# A minibinder on the surface of a PX domain

The surface this binder covers is a helical face bordered by loops, on a PX domain-containing protein from Bilateria. It mixes aromatic and aliphatic side chains with polar and charged ones. The design set against it is a helical minibinder of 76 residues.

Target sequence: MTKTIVDIQVVDAEKRRVPSKHYVYVIVVKWSDNSSMVVYRRYSRFFDLQTQLLDKFPIEAGSVDPTLRLIPFLPGKIFFGRSQVRDVAMKRLSEIDAYCKSVLALPHHISQCDEVLAFFEVEPEDLDPPKEEP

Starting binder sequence: MSKEVKDFIKSVFSEGAMSFFLKVNKKLDKGEELTKKEKEVAEKLYKKFEKFKPEMDEDEIEVLENQLKKIKEALQ

Co-folded model of the target and the binder:
Amino acid sequence: MTKTIVDIQVVDAEKRRVPSKHYVYVIVVKWSDNSSMVVYRRYSRFFDLQTQLLDKFPIEAGSVDPTLRLIPFLPGKIFFGRSQVRDVAMKRLSEIDAYCKSVLALPHHISQCDEVLAFFEVEPEDLDPPKEEP
Amino acid sequence: MSKEVKDFIKSVFSEGAMSFFLKVNKKLDKGEELTKKEKEVAEKLYKKFEKFKPEMDEDEIEVLENQLKKIKEALQ
Repeated sequence: MTKTIVDIQVVDAEKRRVPSKHYVYVIVVKWSDNSSMVVYRRYSRFFDLQTQLLDKFPIEAGSVDPTLRLIPFLPGKIFFGRSQVRDVAMKRLSEIDAYCKSVLALPHHISQCDEVLAFFEVEPEDLDPPKEEP
Repeated sequence: MSKEVKDFIKSVFSEGAMSFFLKVNKKLDKGEELTKKEKEVAEKLYKKFEKFKPEMDEDEIEVLENQLKKIKEALQ
């Protein structure tokens, strides 16, 4: 592996209207090659990542023995709904940020597994995020 | 949002529900049949999802639609 994740910071939450209304977390990812990239991930993507980790690492998920669990719990979905309350989204930021940092702190074979690397890798949409139109 | 819908959302975004979805969707990917109990649980989840969907936000809907896609087809 020539490129690994060095740091993850969840710095903001932005509302998107395309394809439909939702929030994305704005995540700054620093890589071992000294690059820093911004990626945008909605909560459903975090749910998928957590599911993949629990499947791939059943011992560290605590599936065999709960006392052996290392994988952090994904913060629960709070009711952002059609909530206009930015304060709720910002409170969730600190919880999602802590989750990302906990994942990065896991043993290297977990923290740098293909699923984690793919989740934080820049995607075409991250380079040209949807623009608000009048 | 009613208490009933909040309780449903909490239950389906739990790690217990993640384990159920993972198990069932893996069986469907392999072409295996769901057990009677698995079908009963899945059918109840799908009915509640359809009933409560108008009160859910788009992230909640997307997660459940993704998890229930293959299951819905298997129940039909």

Every structure and binding outcome here is a computed prediction, and none comes from experiment.

At the start, binder helix 1 touches the target's Tyr43, Phe47, Lys77 and Phe79. Helix 2 follows the target helix from Phe47 to Asp55, while helix 4 brings acidic side chains to the target's Arg42 and Lys77. Each trial mutates the best design so far, called the parent, and is compared with it.

## Binder helices 1 and 2

Does I9M/M18Y make this design a weaker binder of the target?

Yes, it is predicted to be weaker, and the parent stays. Binder Ile9 in helix 1 rests against target Phe79, and Met18 in helix 2 against target Phe47 and Gln50. The variant cannot be placed reliably on the target. A rigid tyrosine may fit less easily than a flexible methionine, but either mutation could be responsible.

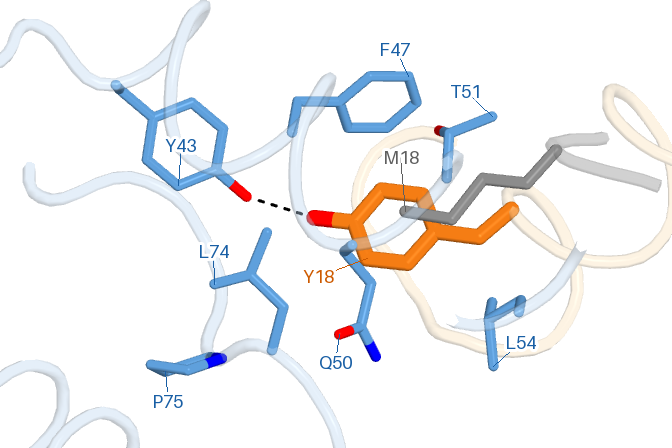
M18Y near target Phe47, Gln50 and Leu54, with the old side chain gray, the new one orange and target residues blue. Dashes in these pictures mark polar contacts in a single prediction; a bond that most other predictions lack is treated as absent in the text.

Does the V12I/E15R variant bind the target more tightly than the parent?

No, predicted binding is weaker, so neither mutation is kept. Binder Val12 only grazes target Phe47, whereas Glu15 forms a salt bridge with target Arg69, hydrogen-bonds to Gln50 and lies against Phe73. The variant's contacts are uncertain, though placing one arginine near another plausibly turns attraction into repulsion.

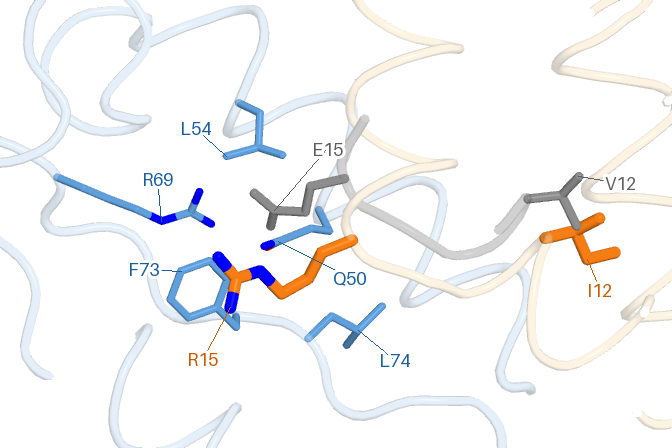
V12I/E15R with target Gln50, Arg69 and Phe73.

Is binding to the target diminished in the M18N variant?

Yes, modelled binding is diminished, and the mutation is dropped. Asparagine is shorter and more polar than the methionine that reaches target Phe47 and Gln50. No dependable complex emerges, so lost packing is only a possible explanation in this parent.

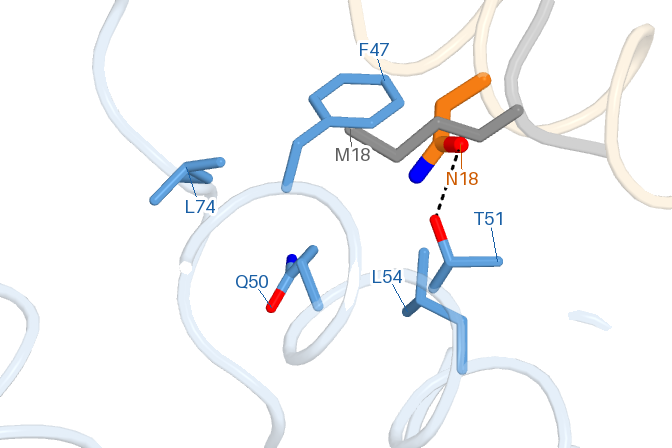
M18N beside target Phe47, Gln50, Thr51 and Leu54.

## The target helix and its basic loops

How does E15H/L22I/D59S/E60D affect the binding strength of this design?

Computed binding strength decreases, and the parent stands. In the parent, binder Glu15 pairs with target Arg69, Leu22 touches target Thr51 and Asp55, Asp59 pairs with target Arg42 and Lys77, and Glu60 leans on that lysine. The variant's position is unresolved. Removing the charges at 15 and 59 may be costly, but neither is tested alone.

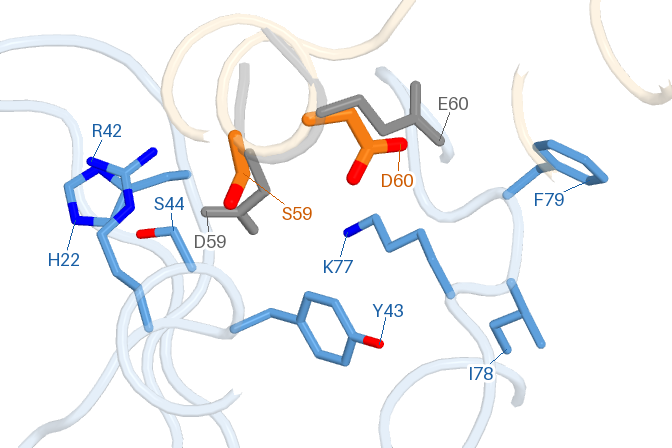
D59S/E60D near target Arg42, Ser44 and Lys77, with the variant laid onto the parent's pose.

Is E62I harmful or helpful to the complex with the target?

Neither: the prediction is roughly neutral, and the parent keeps Glu62. This helix 4 glutamate forms a salt bridge with target Arg42, while isoleucine just brushes Arg42 and Ser44. Binder Glu58 takes up a salt bridge with the arginine, perhaps compensating. Elsewhere, binder Met18 gains contact with target Leu54, and Asp59 loses its salt bridge to target Lys77.

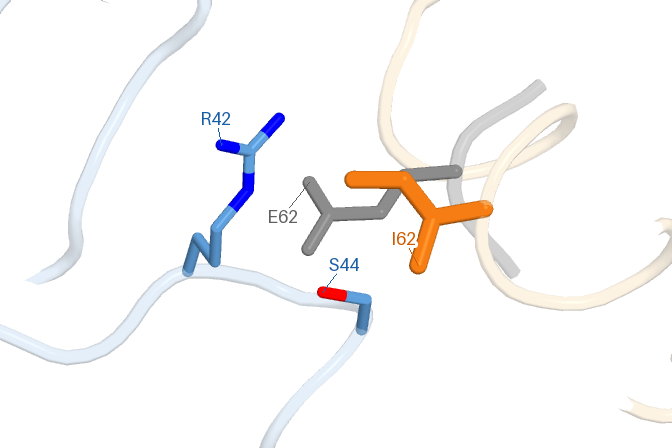
E62I beside target Arg42 and Ser44.

Does F13L/E15Y/V63I/Q67N weaken the binder's hold on the target?

No, the predicted hold is stronger, and this variant becomes the parent. Binder Tyr15 gives up glutamate's salt bridge and its bond to target Gln50, but lies against target Leu54, Arg69 and Phe73 and hydrogen-bonds to the arginine. A ring with a polar tip seems well suited to that mixed patch.

Binder Ile63 adds target Tyr43 to valine's contacts with Ser44 and Phe47. Leu13 keeps target Phe47 and Lys77 but leaves Tyr43, and the shorter Asn67 mostly withdraws from Phe47. Binder Met18 and Leu22 also reach target Leu54. No single mutation can be given the credit.

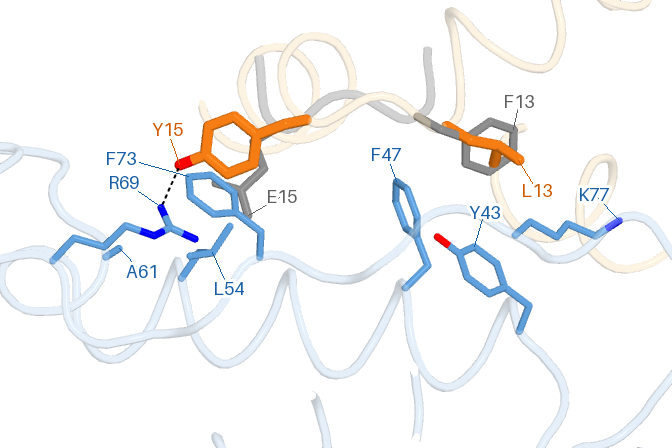
F13L/E15Y among target Phe47, Leu54, Arg69, Phe73 and Lys77.

## Around target Phe47

Does the M18N variant bind more tightly than this parent?

No, binding is predicted to be far weaker, and Met18 stays. That binder methionine now spans target Phe47, Gln50 and Leu54, while the asparagine variant has no trustworthy placement. In this setting, the short amide apparently fails to make up for the lost packing.

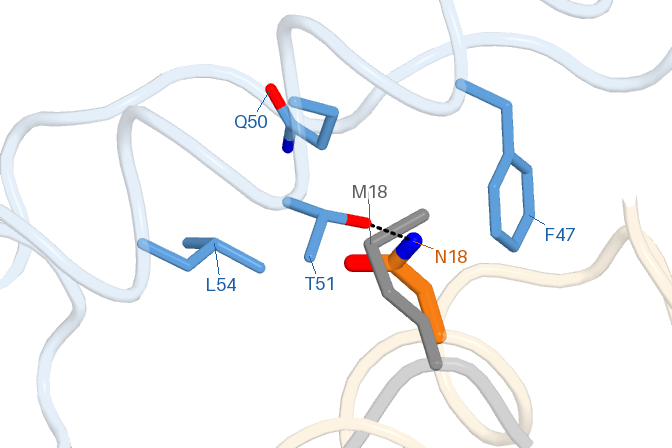
M18N with target Phe47, Gln50, Thr51 and Leu54.

Is binding diminished in the M18L/L22A variant?

Yes, computed binding is greatly diminished, and the pair is discarded. Binder Met18 and Leu22 together cover target Phe47, Gln50, Leu54 and Asp55. A branched leucine and a tiny alanine could spoil the fit of helix 2, although the variant's complex is too uncertain to show this.

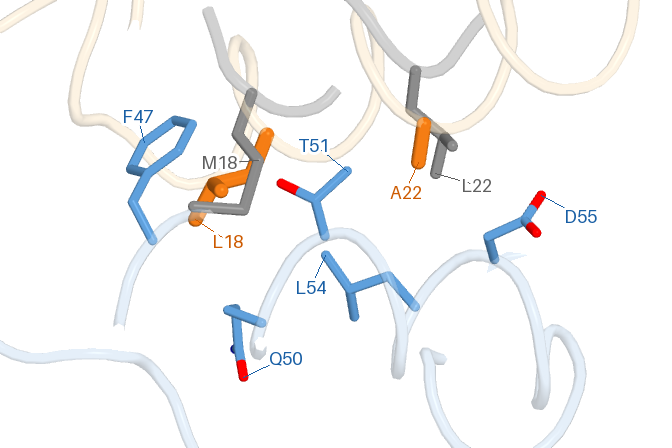
M18L/L22A along target Phe47, Thr51, Leu54 and Asp55.

What is the impact of V12S on binding strength?

Predicted binding strength increases, and Ser12 is carried forward. Valine at this helix 1 position only skims target Phe47, and the smaller, polar serine makes no lasting contact with the target. The contacts do not explain the gain.

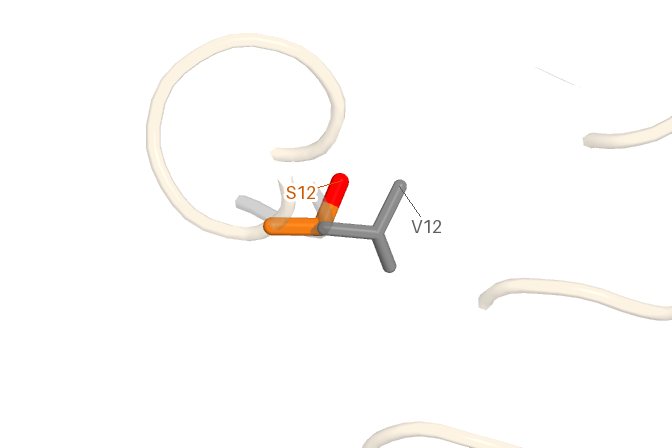
V12S, with no target residue close enough to be drawn.

## Binder helix 4 and target Ser44

Is E62Y/N67I harmful or helpful to the complex?

It is predicted to be very harmful, and the parent is unchanged. Binder Glu62 now touches and hydrogen-bonds to target Ser44, while Asn67 sits at the fringe of target Phe47. Both replacements add nonpolar bulk, which may fit poorly here, but the variant yields no convincing arrangement to inspect.

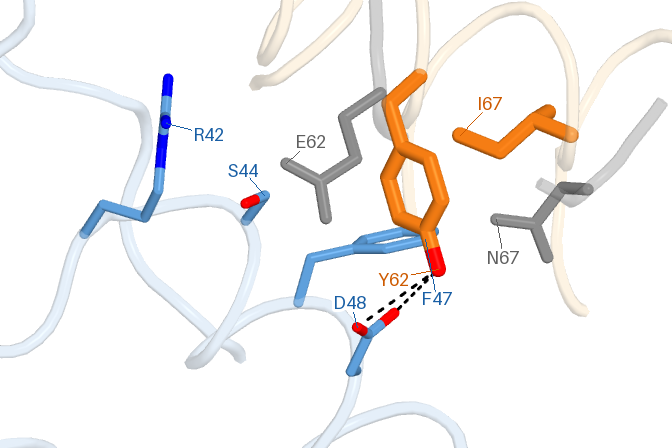
E62Y/N67I near target Arg42, Ser44, Phe47 and Asp48.

Does L13Q/D57Q/E58M/D59S make the design a weaker binder?

Yes, it is expected to be much weaker and is set aside. Binder Leu13 lies against target Phe47 and Lys77. Where a loop enters helix 4, Asp57 pairs with target Lys77, Glu58 hydrogen-bonds to target Ser20, and Asp59 bonds to target Arg42 and Ser44. The new contacts are unknown, but neutralizing this acidic stretch probably reduces attraction to the basic residues opposite.

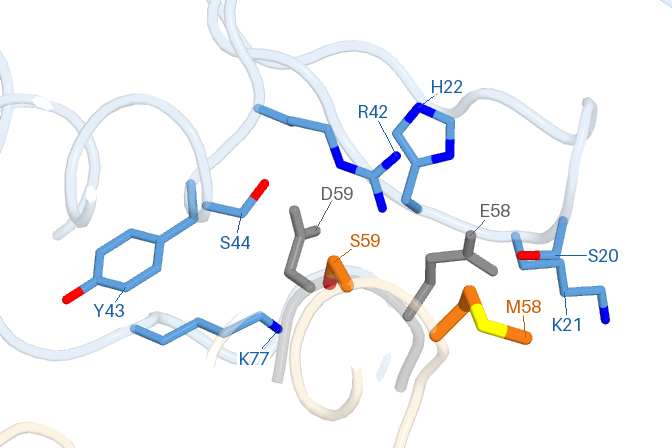
E58M/D59S near target Ser20, Arg42, Ser44 and Lys77, with the variant superimposed on the parent's pose.

Does the E62W variant hold the target more tightly than the parent?

No, modelled binding is weaker, so Glu62 remains. Tryptophan still touches target Ser44 but lacks glutamate's hydrogen bond to it. Since isoleucine is tolerated here in the starting design, the large ring is a likelier problem than the missing acid.

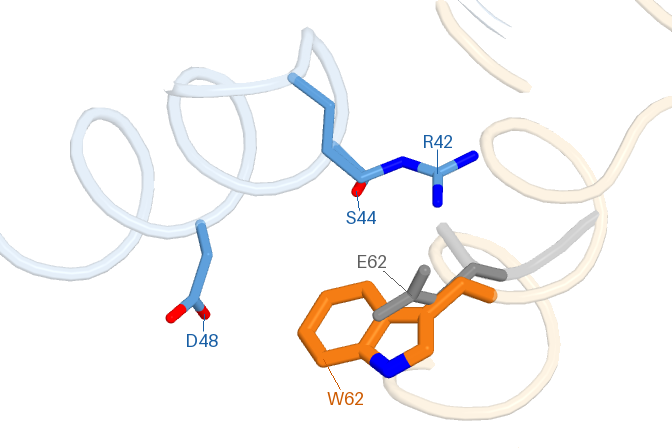
E62W beside target Arg42, Ser44 and Asp48.

## Binder helix 2 and target Leu54

Is binding diminished in the M18N variant of the current parent?

No, predicted binding is enhanced, and Asn18 joins the parent. Methionine touches target Phe47, Gln50 and Leu54. Asparagine keeps Phe47 and Leu54 and trades Gln50 for Thr51, with which it forms a hydrogen bond. Elsewhere, binder Asp59 replaces Glu60 in pairing with target Lys77, and Tyr15 loses its hydrogen bond to target Arg69.

This parent differs only by V12S from the one in which M18N fares far worse. The effect of Asn18 therefore depends on position 12, perhaps because serine lets the helices settle where the amide can find a partner.

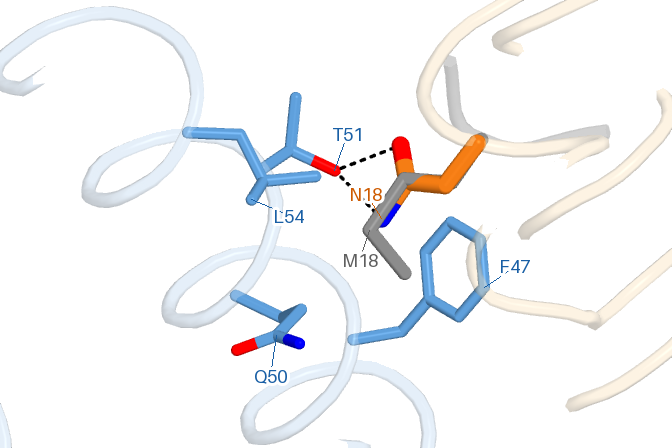
M18N among target Phe47, Gln50, Thr51 and Leu54.

What does L22V/E62I do to binding strength?

Computed binding strength increases, and both mutations are kept. Binder Val22 retains leucine's contacts with target Leu54 and Asp55 and adds Thr51. Ile62 rests on target Ser44 in place of glutamate's hydrogen bond. Binder Lys26 gains a hydrogen bond to the backbone of target Asp55, while Asp59 loses its salt bridge to target Lys77. The compact valine may let helix 2 sit closer, though its share is not isolated.

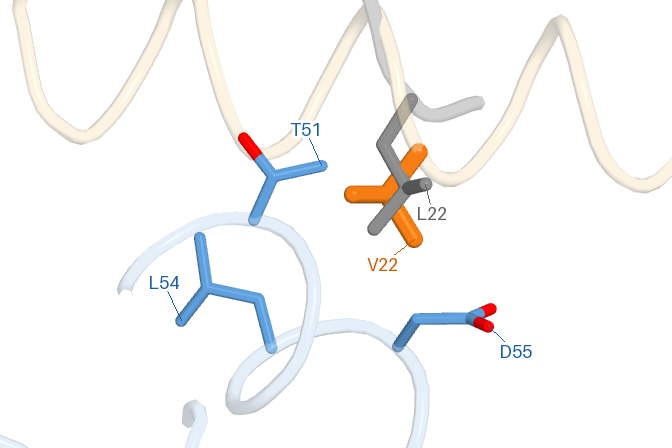
L22V against target Thr51, Leu54 and Asp55.

Is G16E/S19L harmful or helpful to the complex?

It is helpful in the prediction, and the variant becomes the parent. Neither glycine nor glutamate at binder position 16 holds a contact with the target. Leu19, however, settles against target Leu54, which serine hardly reaches. Added hydrophobic contact may contribute, as may replacing a flexible glycine within helix 2.

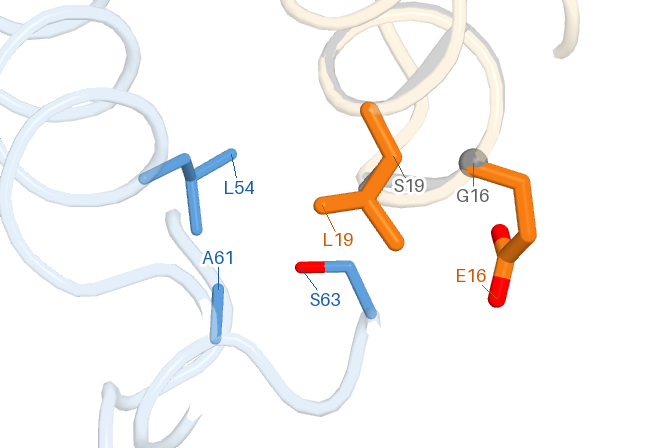
G16E/S19L near target Leu54, Ala61 and Ser63.

Does L13M/V22S make this a weaker binder of the target?

Yes, it is predicted to be far weaker, and the parent stays. Binder Met13 touches target Phe47 as leucine does. Ser22 hydrogen-bonds to target Asp55 but gives up valine's packing against Thr51, Leu54 and Asp55. The new bond seems a poor exchange for that fit, although methionine may share the blame.

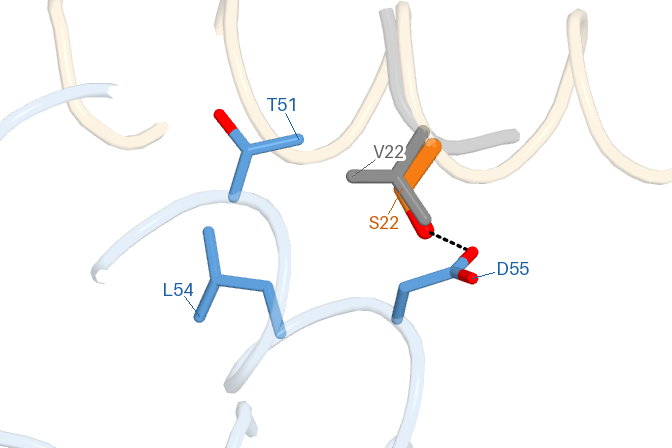
V22S beside target Thr51, Leu54 and Asp55.

## The target loops flanking the helix

Does the Y15E/E16F/E43K/I62E variant bind more tightly than the parent?

No, modelled binding is much weaker, and none of these mutations is kept. Binder Tyr15 nestles against target Leu54, Arg69 and Phe73 and now hydrogen-bonds to the backbone of target Ala61. Binder Ile62 touches target Ser44, while binder Glu16 and Glu43, the latter in helix 3, make no steady contact. Losing the tyrosine is a plausible cause, but the variant's placement is unclear.

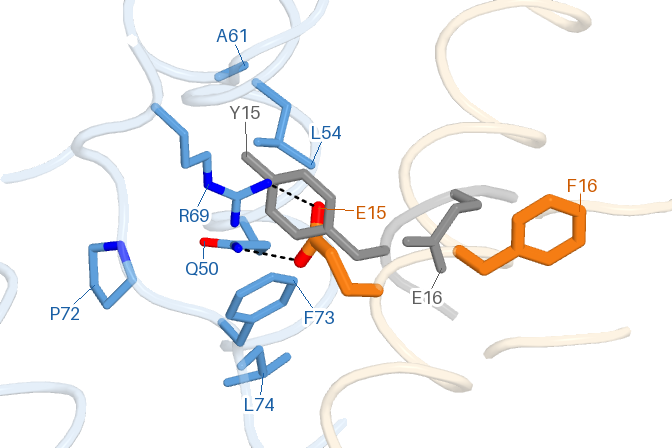
Y15E/E16F with target Leu54, Ala61, Arg69 and Phe73.

Is binding to the target diminished in the Y15W/E58H variant?

Yes, predicted binding falls sharply, and the parent is retained. Tryptophan is larger than binder Tyr15 and lacks its hydroxyl, the likely link to target Ala61. Histidine removes the negative charge of binder Glu58, which pairs with target Arg42 and hydrogen-bonds to Ser20. With no reliable complex for the variant, either change remains suspect.

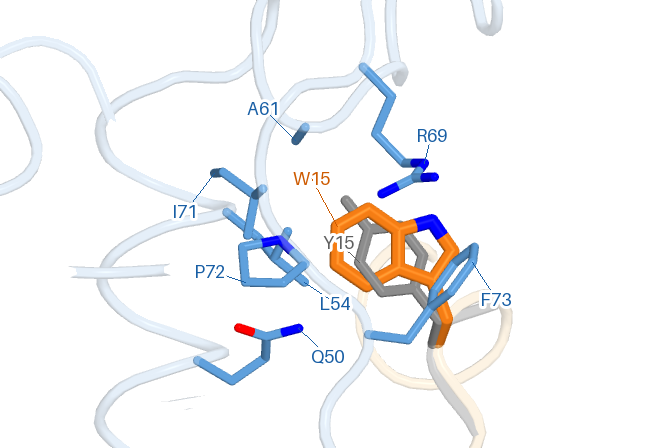
Y15W near target Leu54, Ala61, Arg69 and Phe73, with the variant laid onto the parent's pose.

Is L13Y/L19K/E58A/D59W harmful or helpful to the complex?

It is computed to be very harmful and is not adopted. Binder Leu13 and Leu19 cover target Phe47 and Leu54, respectively. Glu58 and Asp59 both pair with target Arg42, and Asp59 also hydrogen-bonds to the side chain and backbone of target Ser44. The variant cannot be positioned with confidence, but it plausibly disrupts both hydrophobic packing and charge pairing.

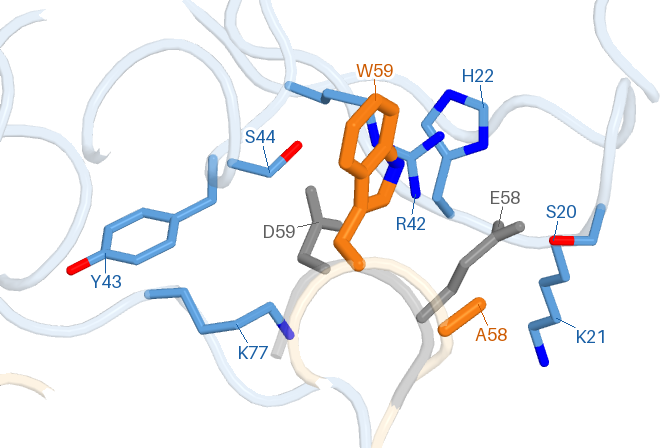
E58A/D59W near target Ser20, Arg42, Ser44 and Lys77, with the variant superimposed on the parent's pose.

## The whole interface

The best design carries V12S/F13L/E15Y/G16E/M18N/S19L/L22V/E62I/V63I/Q67N. It is predicted to bind far better than the starting design, and its interface is modelled with confidence.

Final binder sequence: MSKEVKDFIKSSLSYEANLFFVKVNKKLDKGEELTKKEKEVAEKLYKKFEKFKPEMDEDEIIILENNLKKIKEALQ

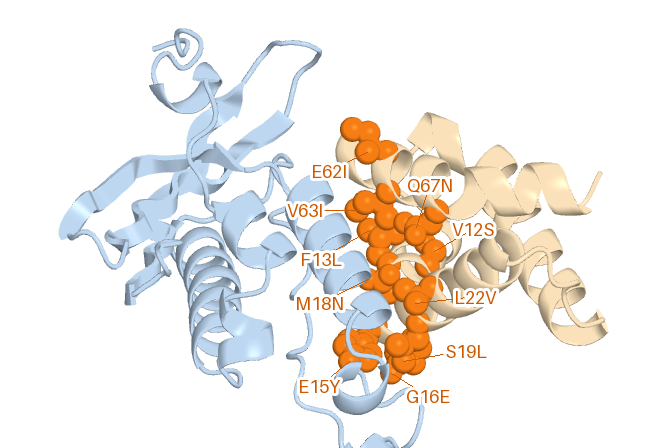
The final complex, with the target pale blue, the binder pale orange and side chains that differ from the start as orange spheres.

The predictions favor aliphatic side chains along the target helix: binder Leu13 and Ile63 against target Phe47, and Leu19 and Val22 against target Leu54. At binder position 15, they favor a tyrosine that meets target Leu54, Arg69 and Phe73 and bonds to the Ala61 backbone. Asparagine at 18 supplies a hydrogen bond to target Thr51, but helps only in the parent that has Ser12.

Around this center, the favored designs match charges, with binder Lys26 facing target Asp55, Asp57 facing target Lys77, and Glu58 and Asp59 facing target Arg42. Binder position 62 accepts glutamate or isoleucine.

The predictions disfavor a large aromatic residue at 62. On the less direct evidence of combined mutations, they also argue against removing the binder's acids at 57 to 59, shrinking position 22 to alanine or serine, or replacing Tyr15.